The target is an RNA binding protein from Lactobacillales.

Target sequence: MKLTGKQKRFLRAEANSMSPIFQIGKNGLTEEMVREFEDSLENKELMKVQLLQNTEWTAKEAKAFIEEVSGITVVQTIGKVLVLFKEAEEDKYRRYSSRLPKQN

Starting minibinder sequence: HHHHGGMTEAELDAEMDEMAELLQDFNYEELQKKYENDPEQQEILKEYKKAEGREKEILYLKMFRVLVRRAKQ

Structure prediction before any mutation:
């Protein structure tokens, strides 16, 4: 899903108070982990993941990998935290995608 | 009409990205915790929690600006 700048800002502001629920450590980021992110996002749509200090992955590399192998959009990176978004398939879980600012 | 004018959408995007870039070298969670009791941050946070839409986005940017200022001092 392609997001406008305004939509990304909405998501960033909504995510600010969230705590990361996944950690990426010394074993790095794998496609299996990204599949776990997708499963979690089916109910949540918006969440944070944290790169631990012992990982060799940069936030830039993690963003590129996640967006390459999945339908997840990384709407923000701040230091070692990534903010992930994916529209839920079921309307009952669309608490963020249903509120995205309508802008081309 | 005291609420007319302000940052354009493009200006907000650019400034949020710039502030985030300036914070790349920090552990963001530790930085937020370090300054969680900062009076300026606390004042903005109270308004941010009850704000919606564009106001919430602007307040989020203000919190970033405070963190950048503190991190660079």
């Amino acid at each position: 899903m392609k997001l406008t700048g305004k939509q990304k800002r909405f998501l960033r502001a909504e995510a600010n108070s969230m705590s990361p629920i996944f950690q990426i450590g010394k074993n790095g980021l794998t496609e299996e982990m990204v599949r776990e992110f997708e499963d979690s996002l089916e109910n949540k749509e918006l969440m944070k993941v944290q790169l631990l200090q012992n990982t060799e992955w940069t936030a830039k590399e993690a963003k590129a990998f996640i967006e390459e192998v999945s339908g997840i959009t990384v709407v923000q990176t701040i230091g070692k935290v990534l903010v992930l978004f994916k529209e839920a398939e079921e309307d009952k879980y669309r608490r963020y995608s249903s509120r995205l600012p309508k802008q081309n | 009409h005291h609420h007319h004018g302000g940052m354009t959408e493009a200006e907000l995007d650019a400034e949020m990205d710039e502030m985030a870039e300036l914070l790349q070298d920090f552990n963001y969670e530790e930085l937020q915790k370090k300054y969680e009791n900062d009076p300026e941050q606390q004042e903005i946070l109270k308004e941010y929690k009850k704000a919606e839409g564009r106001e919430k986005e602007i307040l989020y940017l203000k919190m970033f600006r405070v963190l950048v200022r503190r991190a660079k001092q």

Every structure and every verdict on binding here comes from a computed prediction, with nothing measured.

## Candidate 1: Tyr60His

Tyr60His, in the binder's fourth helix, is predicted to diminish binding. Tyr60 lies against target Arg12, Ala13, Asn16 and Gln76, and hydrogen-bonds to that glutamine. The smaller histidine may cover this patch less well, but the candidate cannot be placed reliably enough to tell. The starting design remains the template.

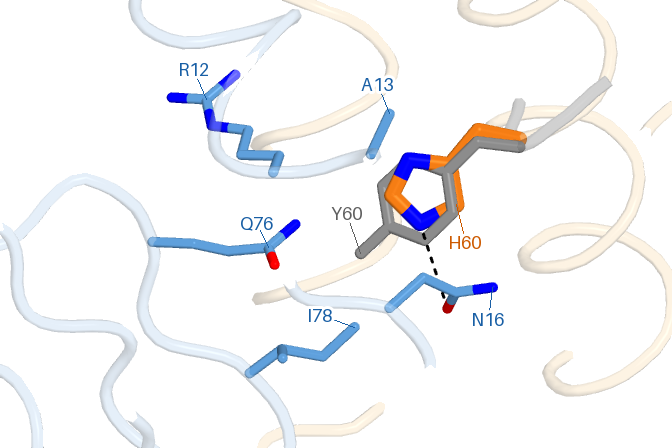
Tyr60His, with the old side chain in gray, the new one in orange, and target Arg12, Ala13, Asn16, Gln76 and Ile78 in blue. Throughout, dashed lines are the polar contacts of just the one model drawn; only those that persist from model to model count as bonds in the text.

## Candidate 2: Ala20Thr and Tyr60His

Pairing Ala20Thr in helix 1 with Tyr60His leaves predicted binding about level, so the template stays. His60 hydrogen-bonds to target Asn16 instead of Gln76. Ala20 only grazes target Thr77, whereas Thr20 reaches target Ile78. Since histidine alone fares worse, the added bulk at position 20 may be compensating.

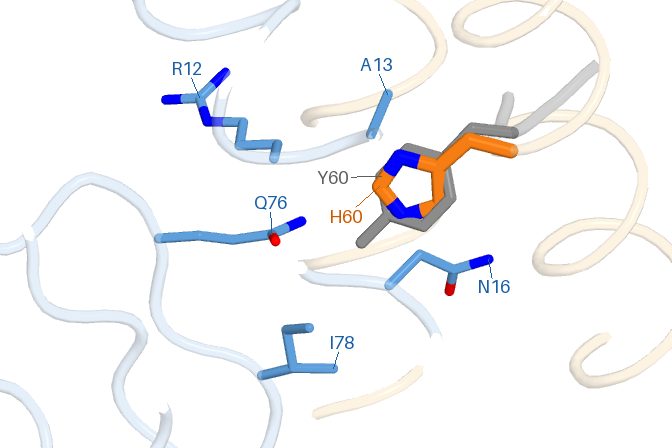
Tyr60His among target Arg12, Ala13, Asn16, Gln76 and Ile78.

## Candidate 3: Met63Gln

Met63Gln in helix 4 gives a poorer predicted binder and is dropped. Met63 merely brushes target Asn16, and the glutamine version has no dependable pose, so the contacts do not explain the loss.

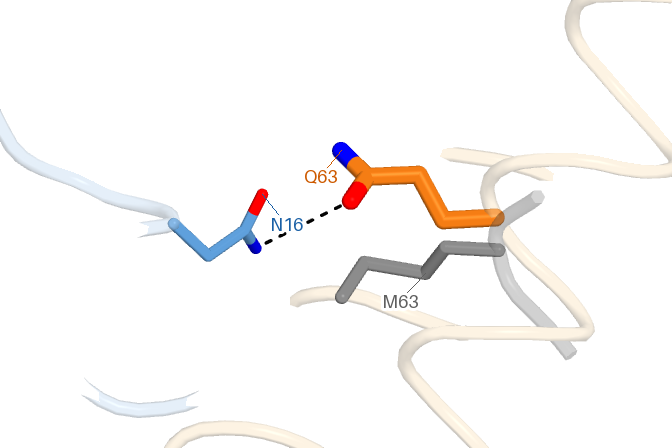
Met63Gln beside target Asn16.

## Candidate 4: Met16Glu

With Met16Glu in helix 1, the modelled interface improves. Methionine rests on target Arg9, while glutamate lies against target Arg12 and forms a salt bridge with it, replacing the one from binder Asp17. An acid plausibly suits this basic surface better than a neutral chain.

Elsewhere, binder Gln32 gains a hydrogen bond to the backbone of target Asn16, and binder Gln24 loses its bond to the backbone of target Thr77. This candidate becomes the template.

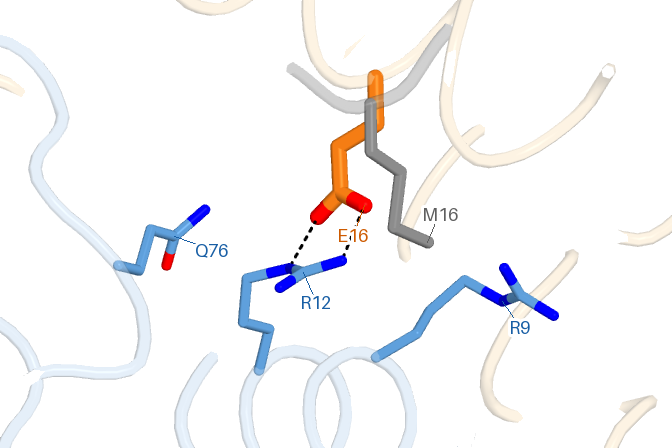
Met16Glu with target Arg9, Arg12 and Gln76.

## Candidate 5: Glu9Asp and Phe64Met

Together, Glu9Asp in helix 1 and Phe64Met in helix 4 are expected to enhance affinity. The shorter acid keeps the salt bridge to target Arg9 and shifts its packing from target Lys6 onto that arginine. Met64 touches target Ile78, as phenylalanine does. These modest changes do not reveal which mutation helps, and both enter the template.

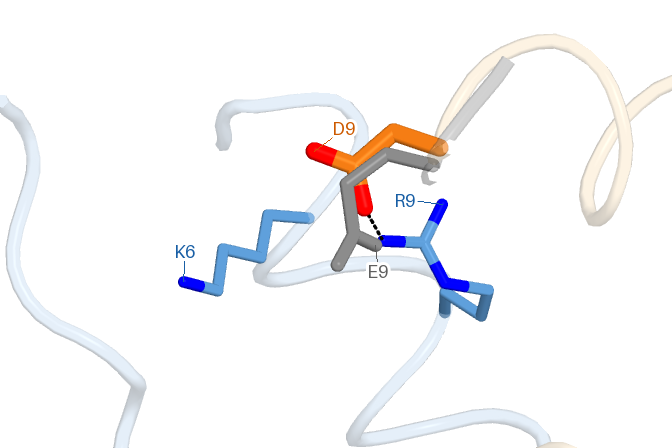
Glu9Asp next to target Lys6 and Arg9.

## Candidate 6: Tyr60His

On the updated template, Tyr60His leaves the modelled interaction essentially unchanged and is not adopted. Histidine still covers target Arg12, Ala13 and Asn16, but the hydrogen bond to target Gln76 disappears, and binder Met64 comes off target Ile78. In this setting, the smaller ring's packing is apparently enough.

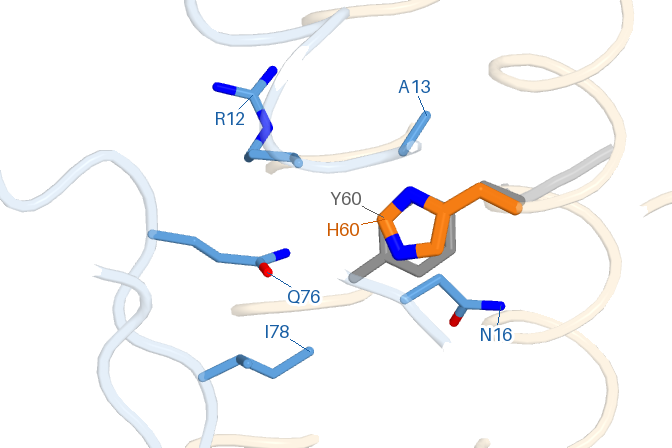
Tyr60His facing target Arg12, Ala13, Asn16, Gln76 and Ile78.

## Candidate 7: Gln32Ile and Tyr48Thr

Gln32Ile in helix 2 and Tyr48Thr in helix 3 are predicted to diminish binding sharply. In the template, Gln32 hydrogen-bonds to target Asn16, while Tyr48 leans on that residue and bonds to the backbone of target Ala13. Isoleucine has no polar side-chain group and threonine has far less reach, so those bonds are probably lost, though no trustworthy pose emerges. Neither mutation is kept.

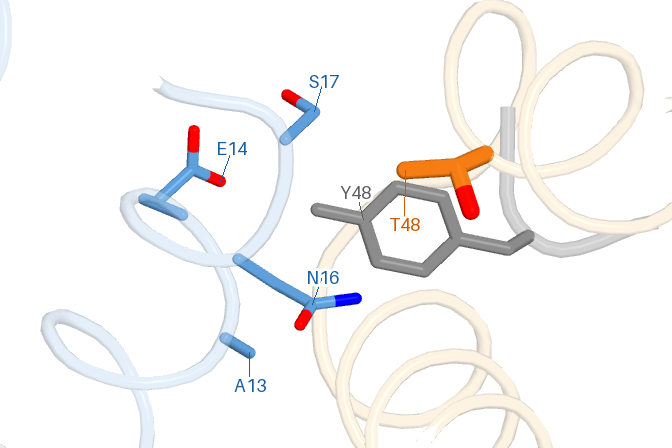
Tyr48Thr near target Ala13, Glu14, Asn16 and Ser17.

## Candidate 8: Ala20Met and Glu29Met

With Ala20Met in helix 1 and Glu29Met in helix 2, the modelled interaction gets stronger. Met20 keeps the contact that alanine now makes with target Ile78, and Met29 extends from target Pro20, which glutamate also touches, to target Val81. Flexible hydrophobic chains seem a good match for this nonpolar patch.

Binder Asp9 also gains a salt bridge to target Lys6, while binder Met64 leaves target Ile78. The credit cannot be divided, and both mutations join the template.

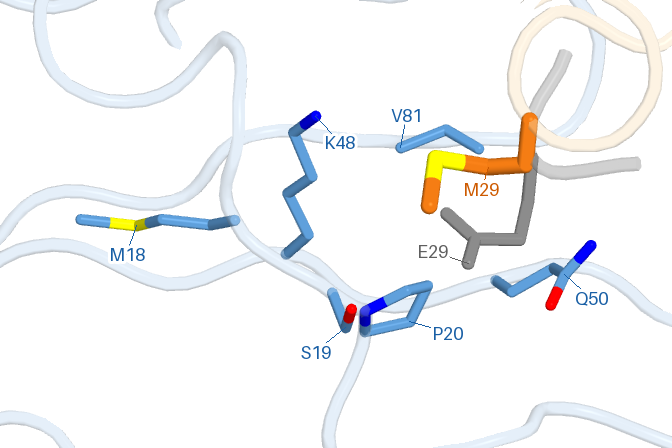
Glu29Met with nearby target residues, including Pro20, Gln50 and Val81.

## Candidate 9: Leu12Met and Tyr28Ser

Leu12Met in helix 1 plus Tyr28Ser in helix 2 makes a far poorer predicted binder, and the template stands. Either residue at position 12 rests on target Arg9. Ser28 still touches target Ile78 and bonds to its backbone, but tyrosine's hydrogen bond to target Asn16 is gone. Binder Gln32 also loses its bond to that asparagine, and binder Met29 leaves target Val81. The ring may support this whole stretch, although its removal is not tested alone.

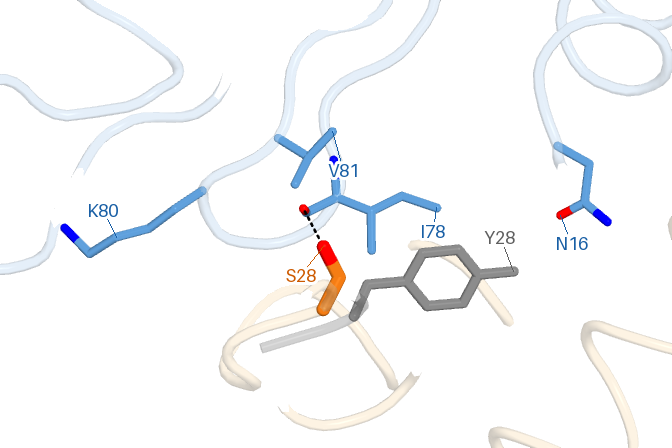
Tyr28Ser alongside target Asn16, Ile78, Lys80 and Val81.

## Candidate 10: Arg54Leu and Glu57Asp

Arg54Leu and Glu57Asp, both in helix 4, are expected to reduce affinity greatly and are discarded. Arg54 sits near the like charges of target Lys6 and Arg9, so leucine should ease repulsion. Glu57, however, nestles against target Arg9, Phe10 and Ala13 and forms a salt bridge with the arginine. Aspartate may be too short to do the same, but the candidate's placement is uncertain and either mutation could be responsible.

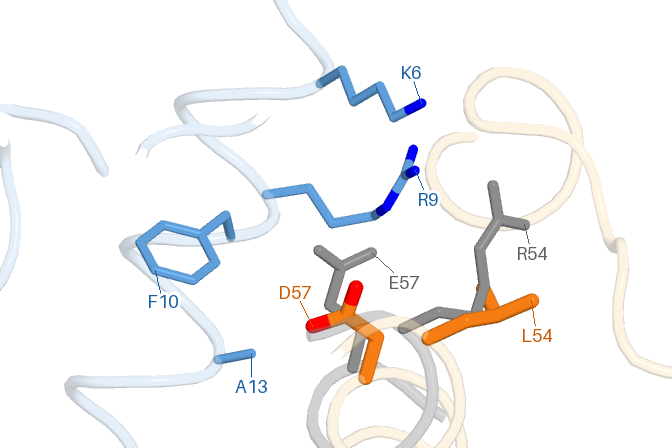
Glu57Asp and Arg54Leu laid onto the earlier design's pose, with target Lys6, Arg9, Phe10 and Ala13.

## Candidate 11: Met20Val

After Met20Val, the modelled interface deteriorates. Methionine packs against target Ile78, whereas valine only skims target Gln76, Thr77 and Ile78. The salt bridge from binder Asp9 to target Lys6 also goes. A short, branched chain seems to span this gap less well, so Met20 stays.

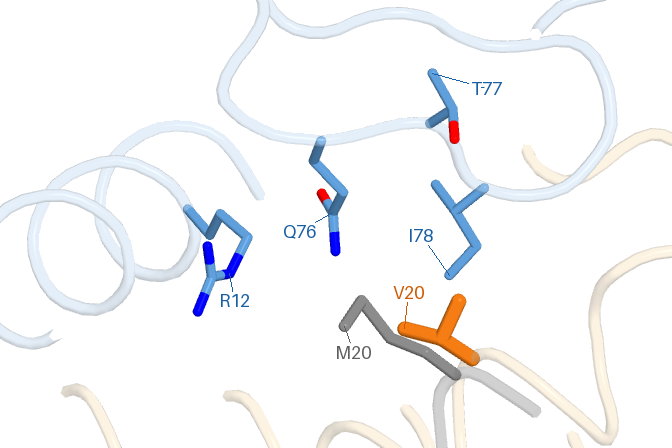
Met20Val opposite target Arg12, Gln76, Thr77 and Ile78.

## Candidate 12: Gln32Met and Tyr60His

When Gln32Met accompanies Tyr60His, the modelled interaction gets much weaker. Methionine cannot replace glutamine's hydrogen bond to the backbone of target Asn16. His60 does bond to that asparagine, but gives up tyrosine's contacts with target Arg12 and Gln76. Both losses may contribute, and the template is retained.

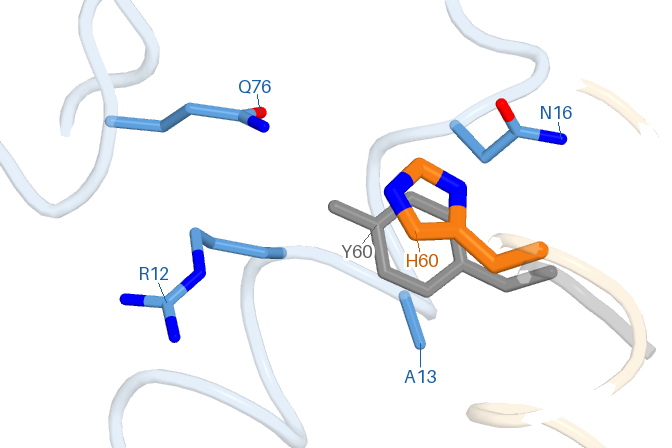
Tyr60His against target Arg12, Ala13, Asn16 and Gln76.

## Candidate 13: Asn27Leu and Met63Phe

Combining Asn27Leu in a loop with Met63Phe in helix 4 yields a much poorer predicted binder, which is set aside. Asn27 has no consistent target contact, and Met63 hardly reaches target Asn16. With no reliable pose for the candidate, the contacts offer no explanation. An effect on the binder's own fold is possible.

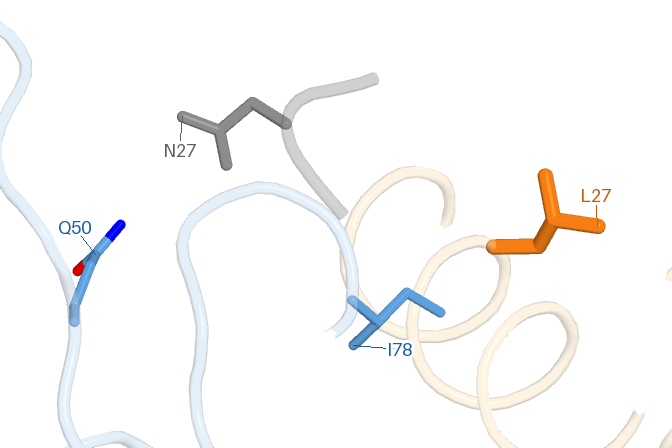
Asn27Leu superimposed on the earlier design's pose, with target Gln50 and Ile78.

## Candidate 14: Glu16Asp and Glu57Thr

Glu16Asp with Glu57Thr is predicted to diminish binding severely, so both glutamates stay. In the template they form salt bridges with target Arg12 and Arg9, respectively. Shortening one acid and removing the other could disturb both pairings, though the complex is modelled too uncertainly to confirm it.

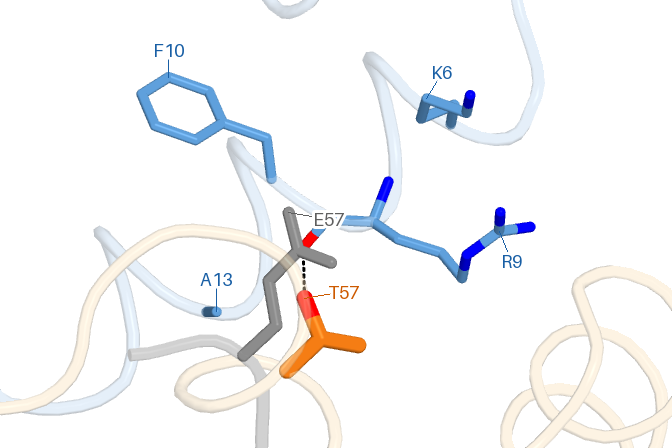
Glu57Thr near target Lys6, Arg9, Phe10 and Ala13.

## Candidate 15: Met20Ile and Leu23Tyr

Met20Ile and Leu23Tyr, both in helix 1, are expected to reduce affinity and are not carried forward. Ile20 loses target Ile78 and only brushes target Gln76 and Thr77. Tyr23 picks up target Ile78, where leucine has no steady contact, but apparently does not make up the difference. As with valine, a branched chain at position 20 seems to lack methionine's reach.

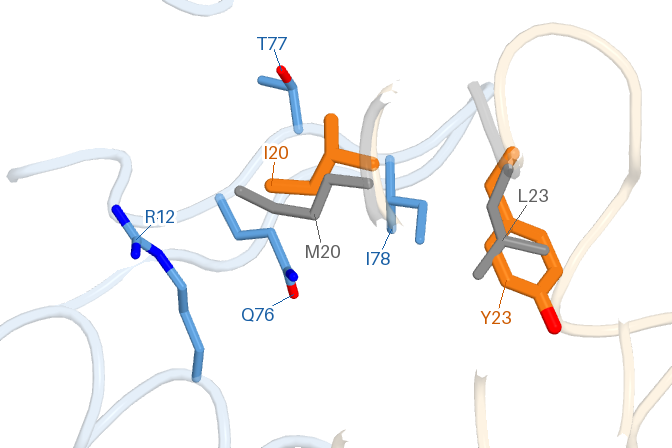
Met20Ile and Leu23Tyr with target Arg12, Gln76, Thr77 and Ile78.

## Candidate 16: Gln32Tyr and Glu57Val

With Gln32Tyr and Glu57Val, the modelled interface deteriorates markedly. Tyr32 makes only glancing contact with target Asn16 and Ser17, without glutamine's backbone hydrogen bond. Val57 still touches target Arg9 and Ala13, but loses target Phe10 and cannot form the salt bridge. Packing is probably a poor substitute for these polar links, and the template stays.

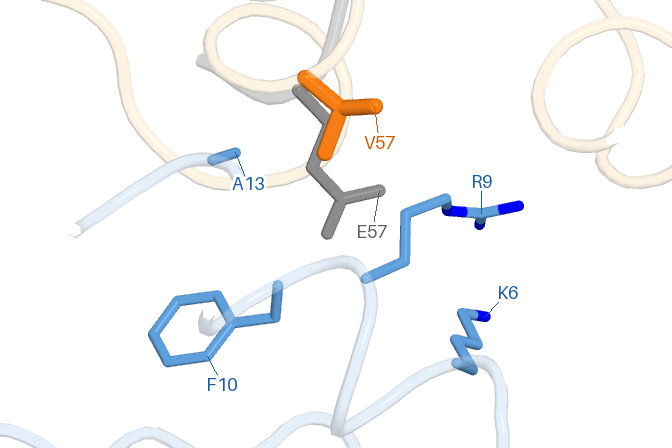
Glu57Val beside target Lys6, Arg9, Phe10 and Ala13.

## Candidate 17: Tyr60His

Tyr60His alone, on the current template, is expected to reduce affinity steeply. As in candidate 6, histidine keeps the packing and loses the hydrogen bond to target Gln76. This time, bonds from binder Tyr28 to target Asn16 and from binder Tyr48 to the backbone of target Glu14 also vanish. Those wider losses may explain why a previously tolerated mutation now costs so much. Tyr60 is kept.

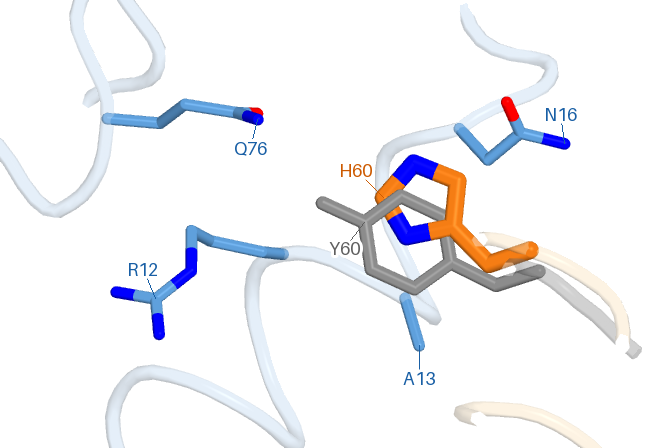
Tyr60His with target Arg12, Ala13, Asn16 and Gln76.

## Candidate 18: Glu16Met and Arg54Lys

Glu16Met together with Arg54Lys makes the modelled interaction far weaker, and neither is kept. Met16 still lies on target Arg12 but has no charge to pair with it. Lys54 lacks arginine's close approach to target Lys6 and Arg9, and binder Asp9 loses its salt bridge to that lysine. The missing acid is the likelier cause, since candidate 4 isolates the benefit of the reverse mutation.

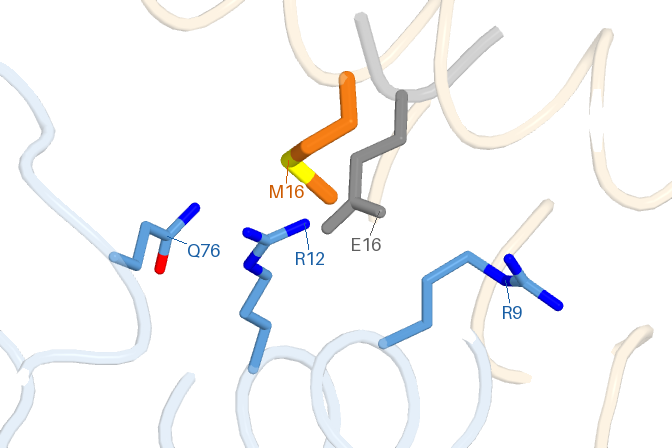
Glu16Met next to target Arg9, Arg12 and Gln76.

## What the predictions favor

The best design is candidate 8, which carries Glu9Asp, Met16Glu, Ala20Met, Glu29Met and Phe64Met. Together these are predicted to boost binding greatly over the start, and the interface is modelled with confidence.

Final sequence: HHHHGGMTDAELDAEEDEMMELLQDFNYMELQKKYENDPEQQEILKEYKKAEGREKEILYLKMMRVLVRRAKQ

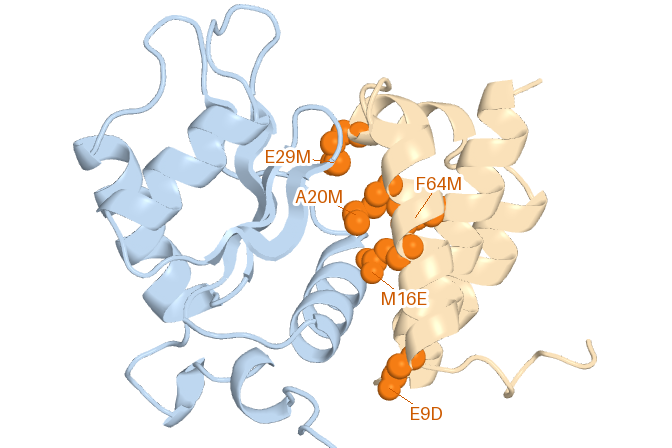
The whole final complex, with the target in pale blue, the binder in pale orange and the side chains that differ from the start as orange spheres.

The predictions favor acids facing the target's basic helix: binder Asp9, Asp13 and Glu57 around target Arg9, with Asp9 also reaching target Lys6, and binder Glu16 against target Arg12. Over target Ile78, Pro20 and Val81, they favor long, flexible hydrophobic chains, here methionines at binder positions 20 and 29. Around target Ala13, Asn16 and Gln76, they favor hydrogen-bonding groups with reach, supplied by binder Tyr28, Gln32, Tyr48 and Tyr60.

They disfavor valine or isoleucine in place of binder Met20. Shortening or neutralizing binder Glu16 or Glu57, shrinking Tyr28 or Tyr48, and replacing Gln32 all look risky, though that evidence comes mostly from paired mutations. Binder Met63 appears best left alone despite its slight contact. Histidine at position 60 ranges from neutral to very costly, so a mutation tolerated on one template needs checking again on the next.